# Designing a minibinder against an ArsR family regulator

The target was an ArsR family transcriptional regulator from Lachnospiraceae, or possibly one domain of it.

Target sequence: MEHIPSVEEMQTVAMAMKHLGDPVRLRIFWILCHHEVCVMELAEMTQMSSPAVSHHLRLLKTANLICSKRNGKEMYYRAYDSELVNFLHHTIEDIAKITCPQK

The site comprised the target's N-terminal loop around Pro5, a helical stretch presenting Met10, Ala14 and Met17, and another running from Glu83 through Phe87 to Ile95.

Starting binder, 91 residues: MSEEEIEELAERILDNSPFWRNSPAREDIKDFLVILIRHLNESSEESLRKEYERYKRDYERLLRKEGEASALVQVYRVVVEVFEEVLRRLQ

Structure prediction before any mutation:
Amino acid sequence: MEHIPSVEEMQTVAMAMKHLGDPVRLRIFWILCHHEVCVMELAEMTQMSSPAVSHHLRLLKTANLICSKRNGKEMYYRAYDSELVNFLHHTIEDIAKITCPQK
Amino acid sequence: MSEEEIEELAERILDNSPFWRNSPAREDIKDFLVILIRHLNESSEESLRKEYERYKRDYERLLRKEGEASALVQVYRVVVEVFEEVLRRLQ
């Protein structure tokens, strides 16, 4: 008997892959795999406006790739520690020929 | 491989997959596989075999943990098939 994933599981994986087709969002996701940062720090690292960064963060959060928590007065973001994130993180590094940041 | 051959390989792998063949997500997985195949065509044989062994190991581990019903397991499966086809063409 063929085993079929649920519609929700298939949509979750497909949505994650679709959202990472944007190079700017892909770069933001990769940064969050290695750092826990707020919008202002991420805007500085990527040389983008805070509203532009926030837009991408919302899309990544909707795709269940990142989470946030409040630390003091700021919201901090990081990638989830999940099998999907692990797959995407390593695949991005292979395709882009990136090594993990040192330190 | 030409871009047309890359598309054809991705289509063939998905058509042979019971999970992806008629999936509403089929085209999204195809787009990903096309990107992956393009990367592998630019990779050295050494890099290709190293990446293959990692994906195969992770696939086997995740299959044991989540079973065949997991969508991510099924993504790993078609990724492994892509690597195996590209490696076969090197011989």

All structures and binding changes here came from computational modelling, with nothing measured. Each variant was compared with the working design, the best one up to that point.

## The loop before helix 2

F19Y added a hydroxyl to binder Phe19, which rested against target Pro5. Predicted affinity held steady. Tyrosine kept that contact, so the hydroxyl apparently mattered little.

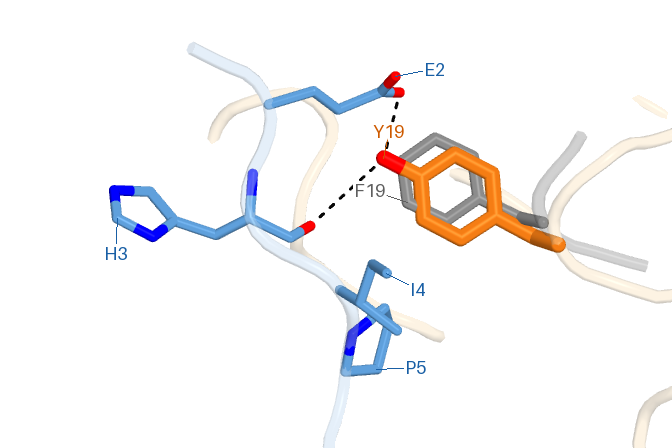
F19Y near target Pro5, with the old side chain gray, the new one orange and target residues blue. Here and below, any dashes link polar atoms that lie close in one sampled model; the text goes by what most predictions agree on, which may be fewer bonds.

R21K replaced binder Arg21, which had no stable contact with the target. The variant performed comparably in silico. Lysine preserved the charge and likewise found no partner, although binder Asp28 gained contact with target Lys18.

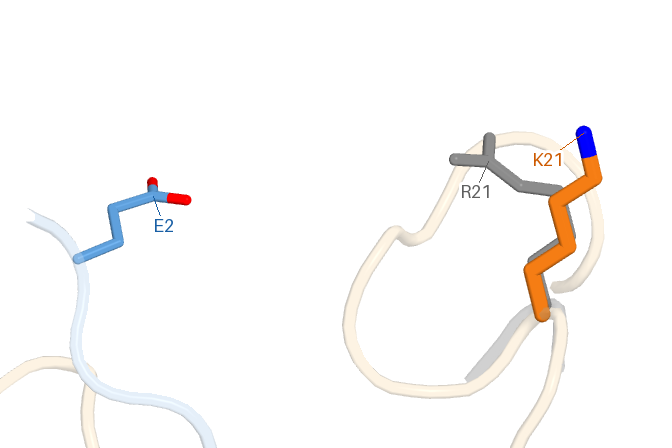
R21K, shown with target Glu2.

## Helices 3 and 4 and their surroundings

R61E reversed the charge of binder Arg61, which formed a salt bridge with target Glu83. Predicted affinity fell sharply, and the complex could no longer be modelled with confidence. An attraction had probably become a repulsion between carboxylates.

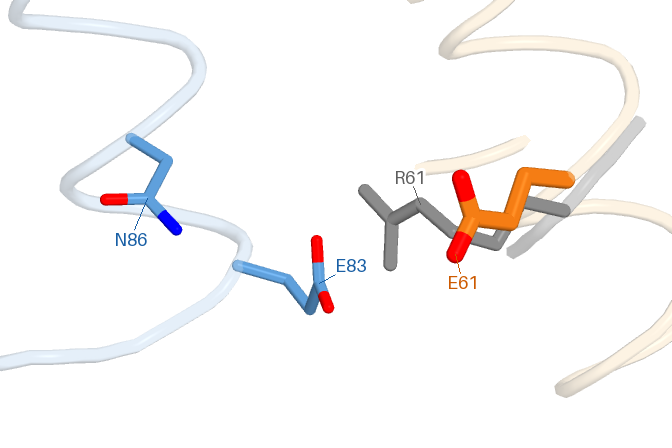
R61E beside target Glu83 and Asn86.

A71S altered binder Ala71, which lightly brushed target Pro5, Glu9, Met10 and Val13. The mutation was predicted to leave binding about the same. Ser71 made a hydrogen bond involving backbone with target Glu9, and binder Pro24 reached target Met10. Serine was presumably small enough to fit.

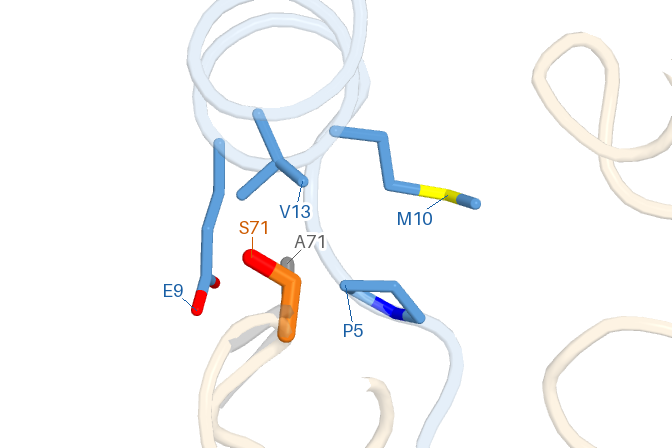
A71S among target Pro5, Glu9, Met10 and Val13.

E51D shortened binder Glu51, which lay against target Asp94 despite their shared negative charge. This variant underperformed in silico. Aspartate remained near Asp94 but lost the packing, likely keeping the repulsion without its compensation. Elsewhere, binder Ala25 replaced Asp28 against target Ala14.

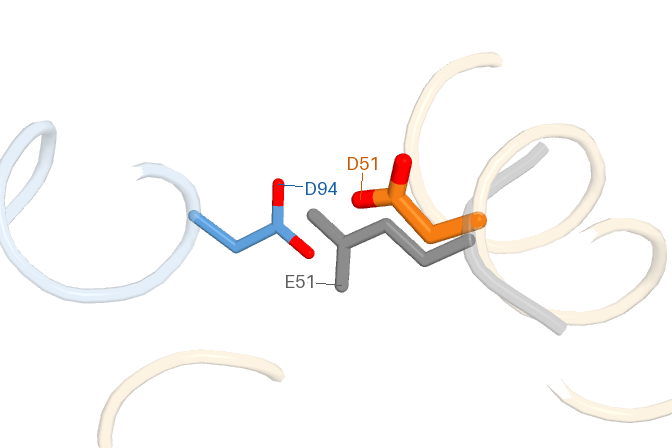
E51D next to target Asp94.

I35Y/R61Y/A69E changed binder Ile35, which grazed target Ile95; Arg61, the partner of target Glu83; and Ala69, which sat against target His3. The combination was predicted to diminish binding severely, and it yielded no reliable pose. Losing the Arg61 salt bridge was a plausible cause, but the mutations' effects could not be separated.

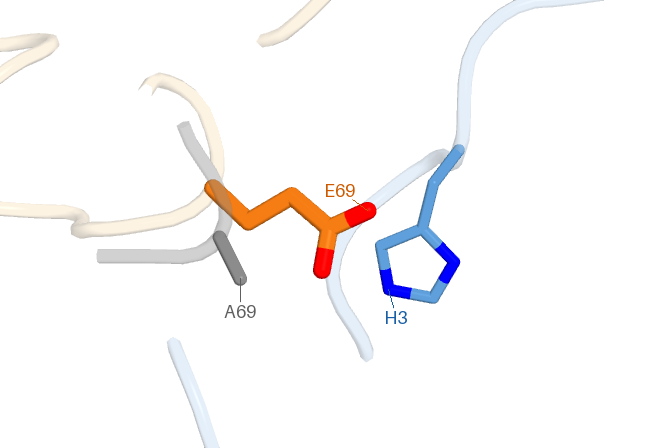
The A69E mutation of this variant, near target His3.

## Around the target's N-terminus

F19A removed the ring of binder Phe19 from its place against target Pro5. Predicted affinity rose, and this became the working design. Ala19 only skimmed target Ile4, Pro5 and Met10, but binder Pro24, Ala25 and Gln74 now met target Val7, Gln11 and Pro5, respectively. A ring, whether phenylalanine or tyrosine, may have kept these surfaces from settling together.

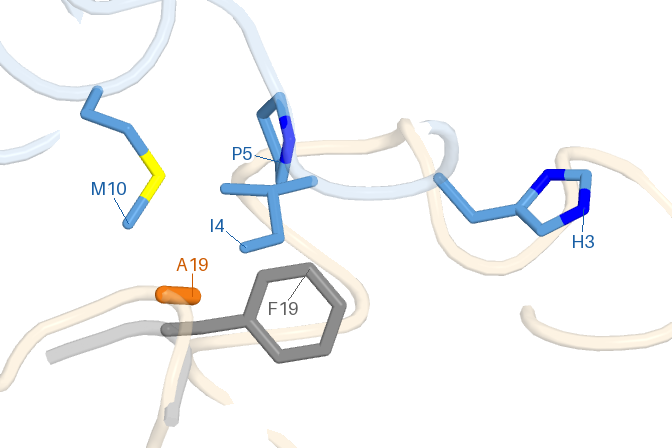
F19A with target His3, Ile4, Pro5 and Met10.

A69G stripped the methyl group from binder Ala69, whose backbone now hydrogen-bonded to that of target His3. Predicted binding scarcely moved. Glycine retained only faint contact with the target's N-terminal region, suggesting that the hydrogen bond was dispensable.

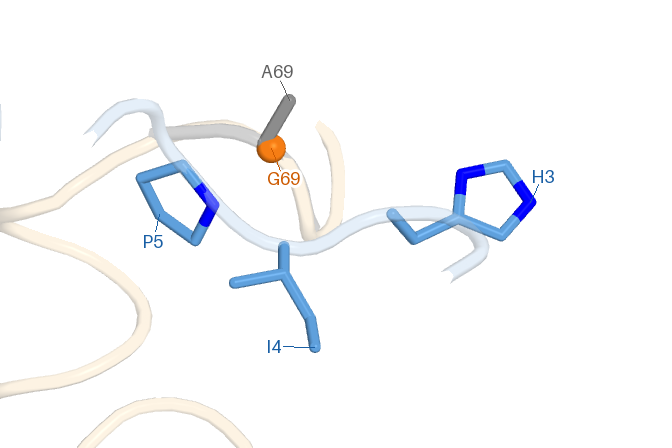
A69G alongside target His3, Ile4 and Pro5.

## Helix 4 and the loop leading into it

R61E/A71Y/V75L combined the charge reversal opposite target Glu83 with mutations of binder Ala71, now nestled against target Pro5, Glu9, Met10 and Val13, and binder Val75, which contacted target Met17 and Phe87. The variant underperformed badly in silico, with no dependable binding geometry. R61E alone had done the same, so little could be learned about the other mutations.

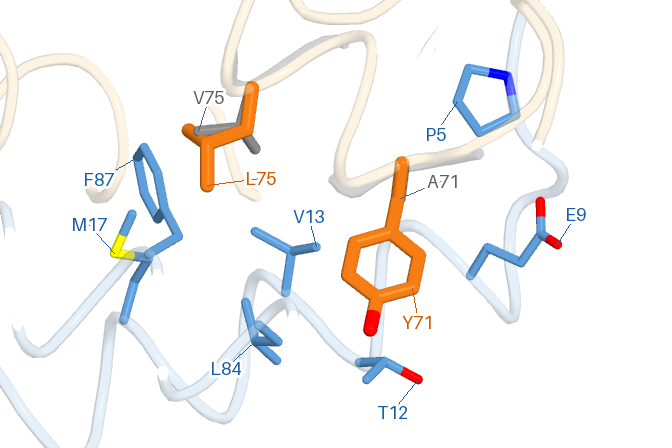
A71Y/V75L amid target Pro5, Glu9, Val13, Met17, Leu84 and Phe87.

A71F placed a ring where binder Ala71 met target Pro5, Glu9, Met10 and Val13. Predicted affinity fell steeply. Phenylalanine kept these contacts except Glu9, while binder Ala25 and Ile29 lost target Gln11 and Ala14, respectively. Since serine had been tolerated, bulk was the likely problem, wedging the partners apart.

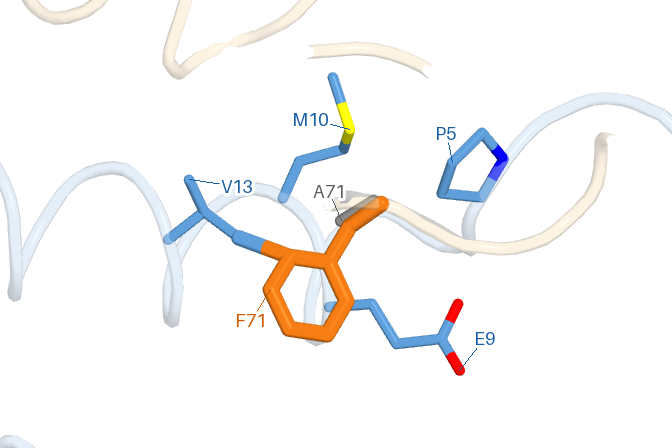
A71F facing target Pro5, Glu9, Met10 and Val13.

Y76Q exchanged binder Tyr76, which leaned on target Phe87, for a flexible amide. The result was a tie in silico. Glutamine still reached Phe87, so an aromatic ring seemed unnecessary here. Binder Val79 lost Phe87, Tyr55 gained packing against target Asp94, and Glu66 approached the similarly charged target Glu83.

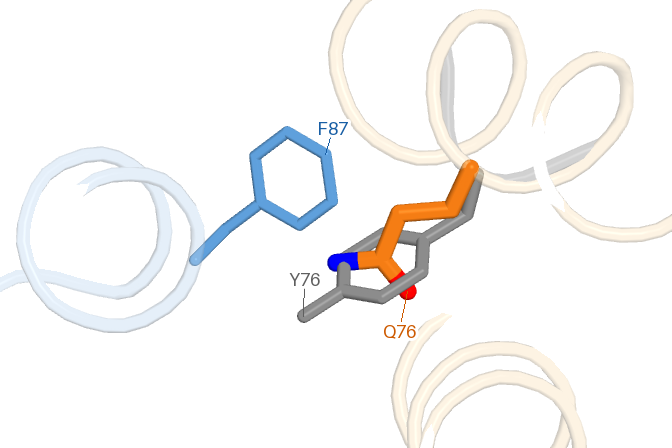
Y76Q against target Phe87.

E68Y replaced binder Glu68, which had only glancing contact with target His3 and Pro5. Predicted affinity stayed level. Binder Gln74 gained target Met10, but the tyrosine merely brushed His3, Ile4 and Pro5, probably burying too little surface to help.

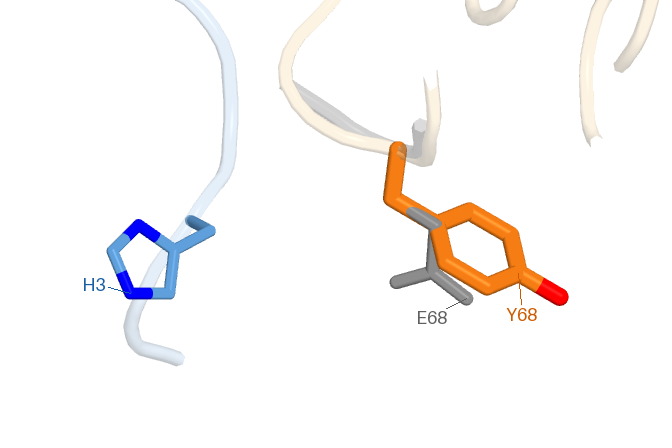
E68Y near target His3.

## The loops flanking the central helices

A25F enlarged binder Ala25, which touched target Gln11. The mutation was predicted to boost binding and joined F19A in the working design. Phe25 spread across target Val7, Met10, Gln11 and Ala14, and covering this largely nonpolar helical face likely explained the gain. Binder Pro24 gave up Val7, while Arg54 and Val75 picked up target His90 and Val13, respectively.

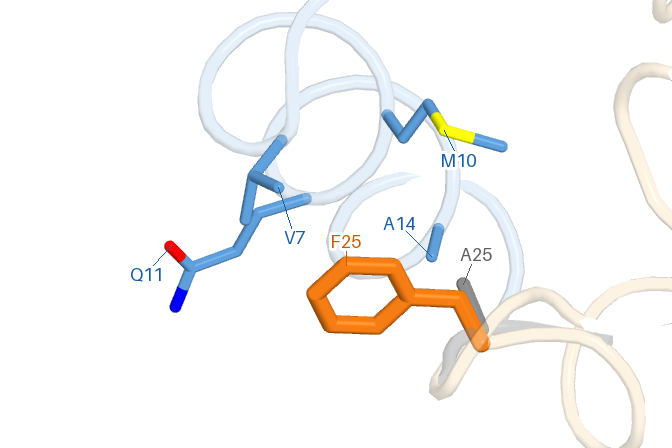
A25F over target Val7, Met10, Gln11 and Ala14.

S43I introduced a hydrophobic side chain at binder Ser43, which just reached target Ile98. The variant matched the working design in silico. Isoleucine only grazed target Lys97, apparently finding no pocket at this edge. Binder Tyr55 lost its hydrogen bond to target Asp94 without evident cost.

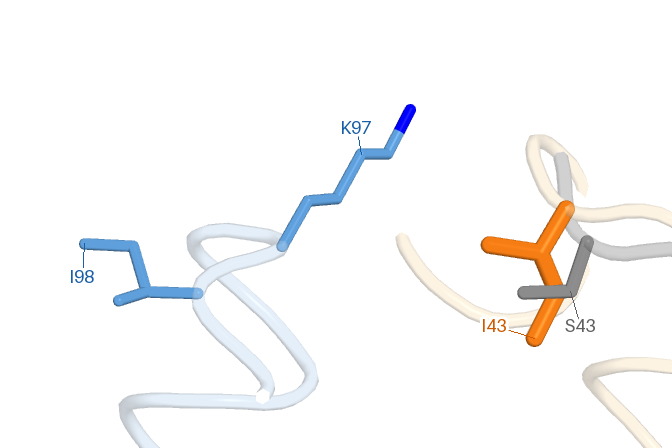
S43I beside target Lys97 and Ile98.

S70N modified binder Ser70, on the fringe of target Pro5 and Glu9. Predicted affinity was essentially unchanged. Asparagine kept only a light touch on Pro5, consistent with a peripheral position, and the Tyr55 hydrogen bond to target Asp94 again disappeared.

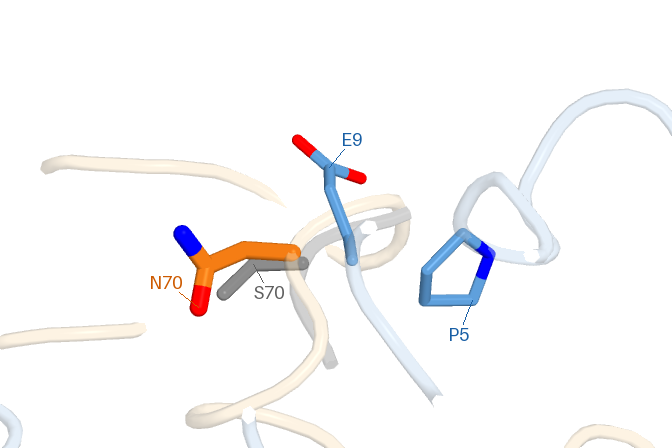
S70N with target Pro5 and Glu9.

## Contacts along both target helices

L72A truncated binder Leu72, which was seated against target Glu83, Leu84 and Phe87. This was predicted to diminish binding greatly. Alanine lost those contacts and only skimmed target Val13, while binder Asp28 left target Ala14. The truncation probably opened a cavity in the hydrophobic center of the interface.

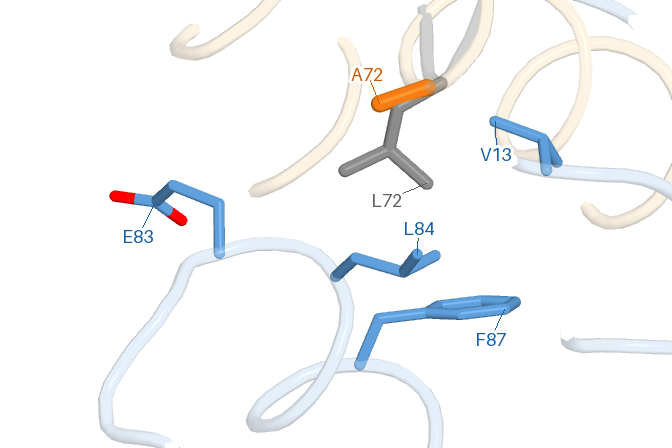
L72A among target Val13, Glu83, Leu84 and Phe87.

A19E put a carboxylate at binder Ala19, in slight contact with target Pro5 and Met10. Predicted affinity fell. Glutamate touched the same residues just as lightly, and binder Arg54 lost target His90. Direct contacts explained little, though a longer, charged side chain may have suited these nonpolar neighbors poorly. Alanine remained the best residue tried here.

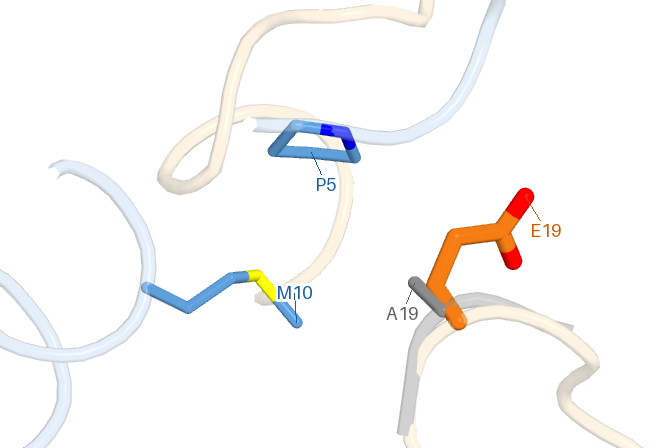
A19E near target Pro5 and Met10.

P18I/D28T/A69G changed binder Pro18, which grazed target Ile4; Asp28, which lay against target Ala14; and Ala69, by now only loosely touching the target's N-terminal region. The variant outperformed the working design in silico, and all three mutations were kept. Ile18 packed against Ile4, Thr28 contacted Ala14 and Lys18, and Gly69 stayed peripheral. Binder Ser23 gained target Met10, while Ala71 and Val75 lost target Val13. A69G alone had been neutral in an earlier background, so added packing at 18 or 28 was a plausible source of the gain, though neither was tested separately.

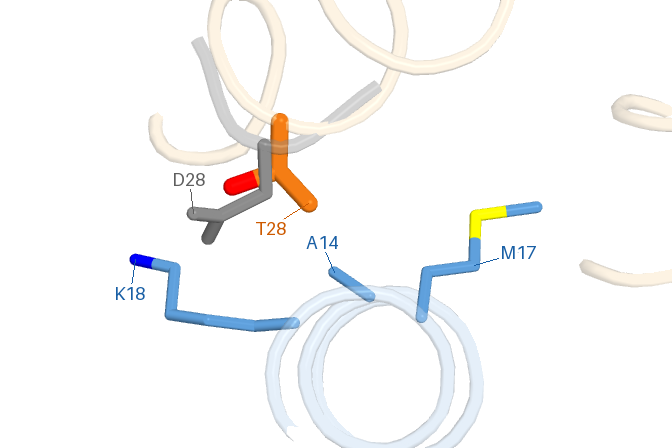
The D28T mutation of this variant, with target Ala14, Met17 and Lys18.

## What the target asks of a binder

The best design carried P18I/F19A/A25F/D28T/A69G. It far outperformed the starting binder in silico, and its interface was modelled with confidence.

Final sequence: MSEEEIEELAERILDNSIAWRNSPFRETIKDFLVILIRHLNESSEESLRKEYERYKRDYERLLRKEGEGSALVQVYRVVVEVFEEVLRRLQ

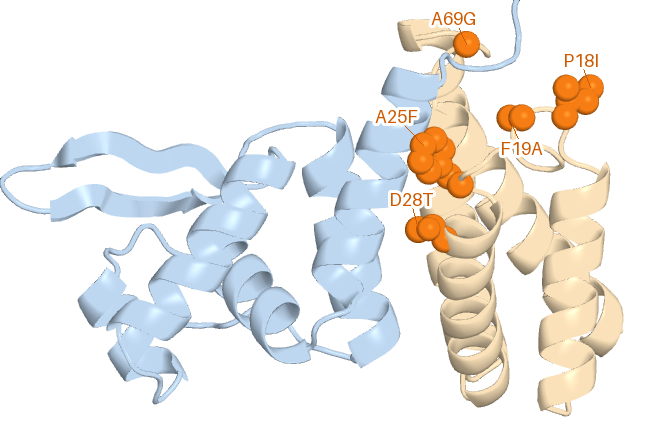
The final complex, with the target pale blue, the binder pale orange and side chains that differ from the start shown as orange spheres.

The predictions favored a hydrophobic center around target Met17, Leu84 and Phe87, with a substantial nonpolar side chain such as leucine at binder position 72. Binder Ile29, Phe32, Tyr55, Val75 and Val79 also lined this region, though none was tested alone. An aromatic ring at binder 25 suited the face from target Val7 to Ala14, and Ile18 with Thr28 was favored as part of a combination.

At the acidic target residues, the models preferred a positive charge at binder 61, opposite Glu83, and glutamate over aspartate at 51, beside Asp94. Binder Lys65 and Arg54 supplied further salt bridges to Glu83 and Asp94, respectively.

Near target Pro5 and Met10, small side chains fared best in the predictions: alanine at binder 19, and alanine or serine at 71. Positions 21, 43, 68, 69, 70 and 76 tolerated the single mutations tried. The changes to avoid, by these predictions, were an acid at 61, a bulky ring at 71, a truncation at 72 or 51, and a ring or carboxylate at 19.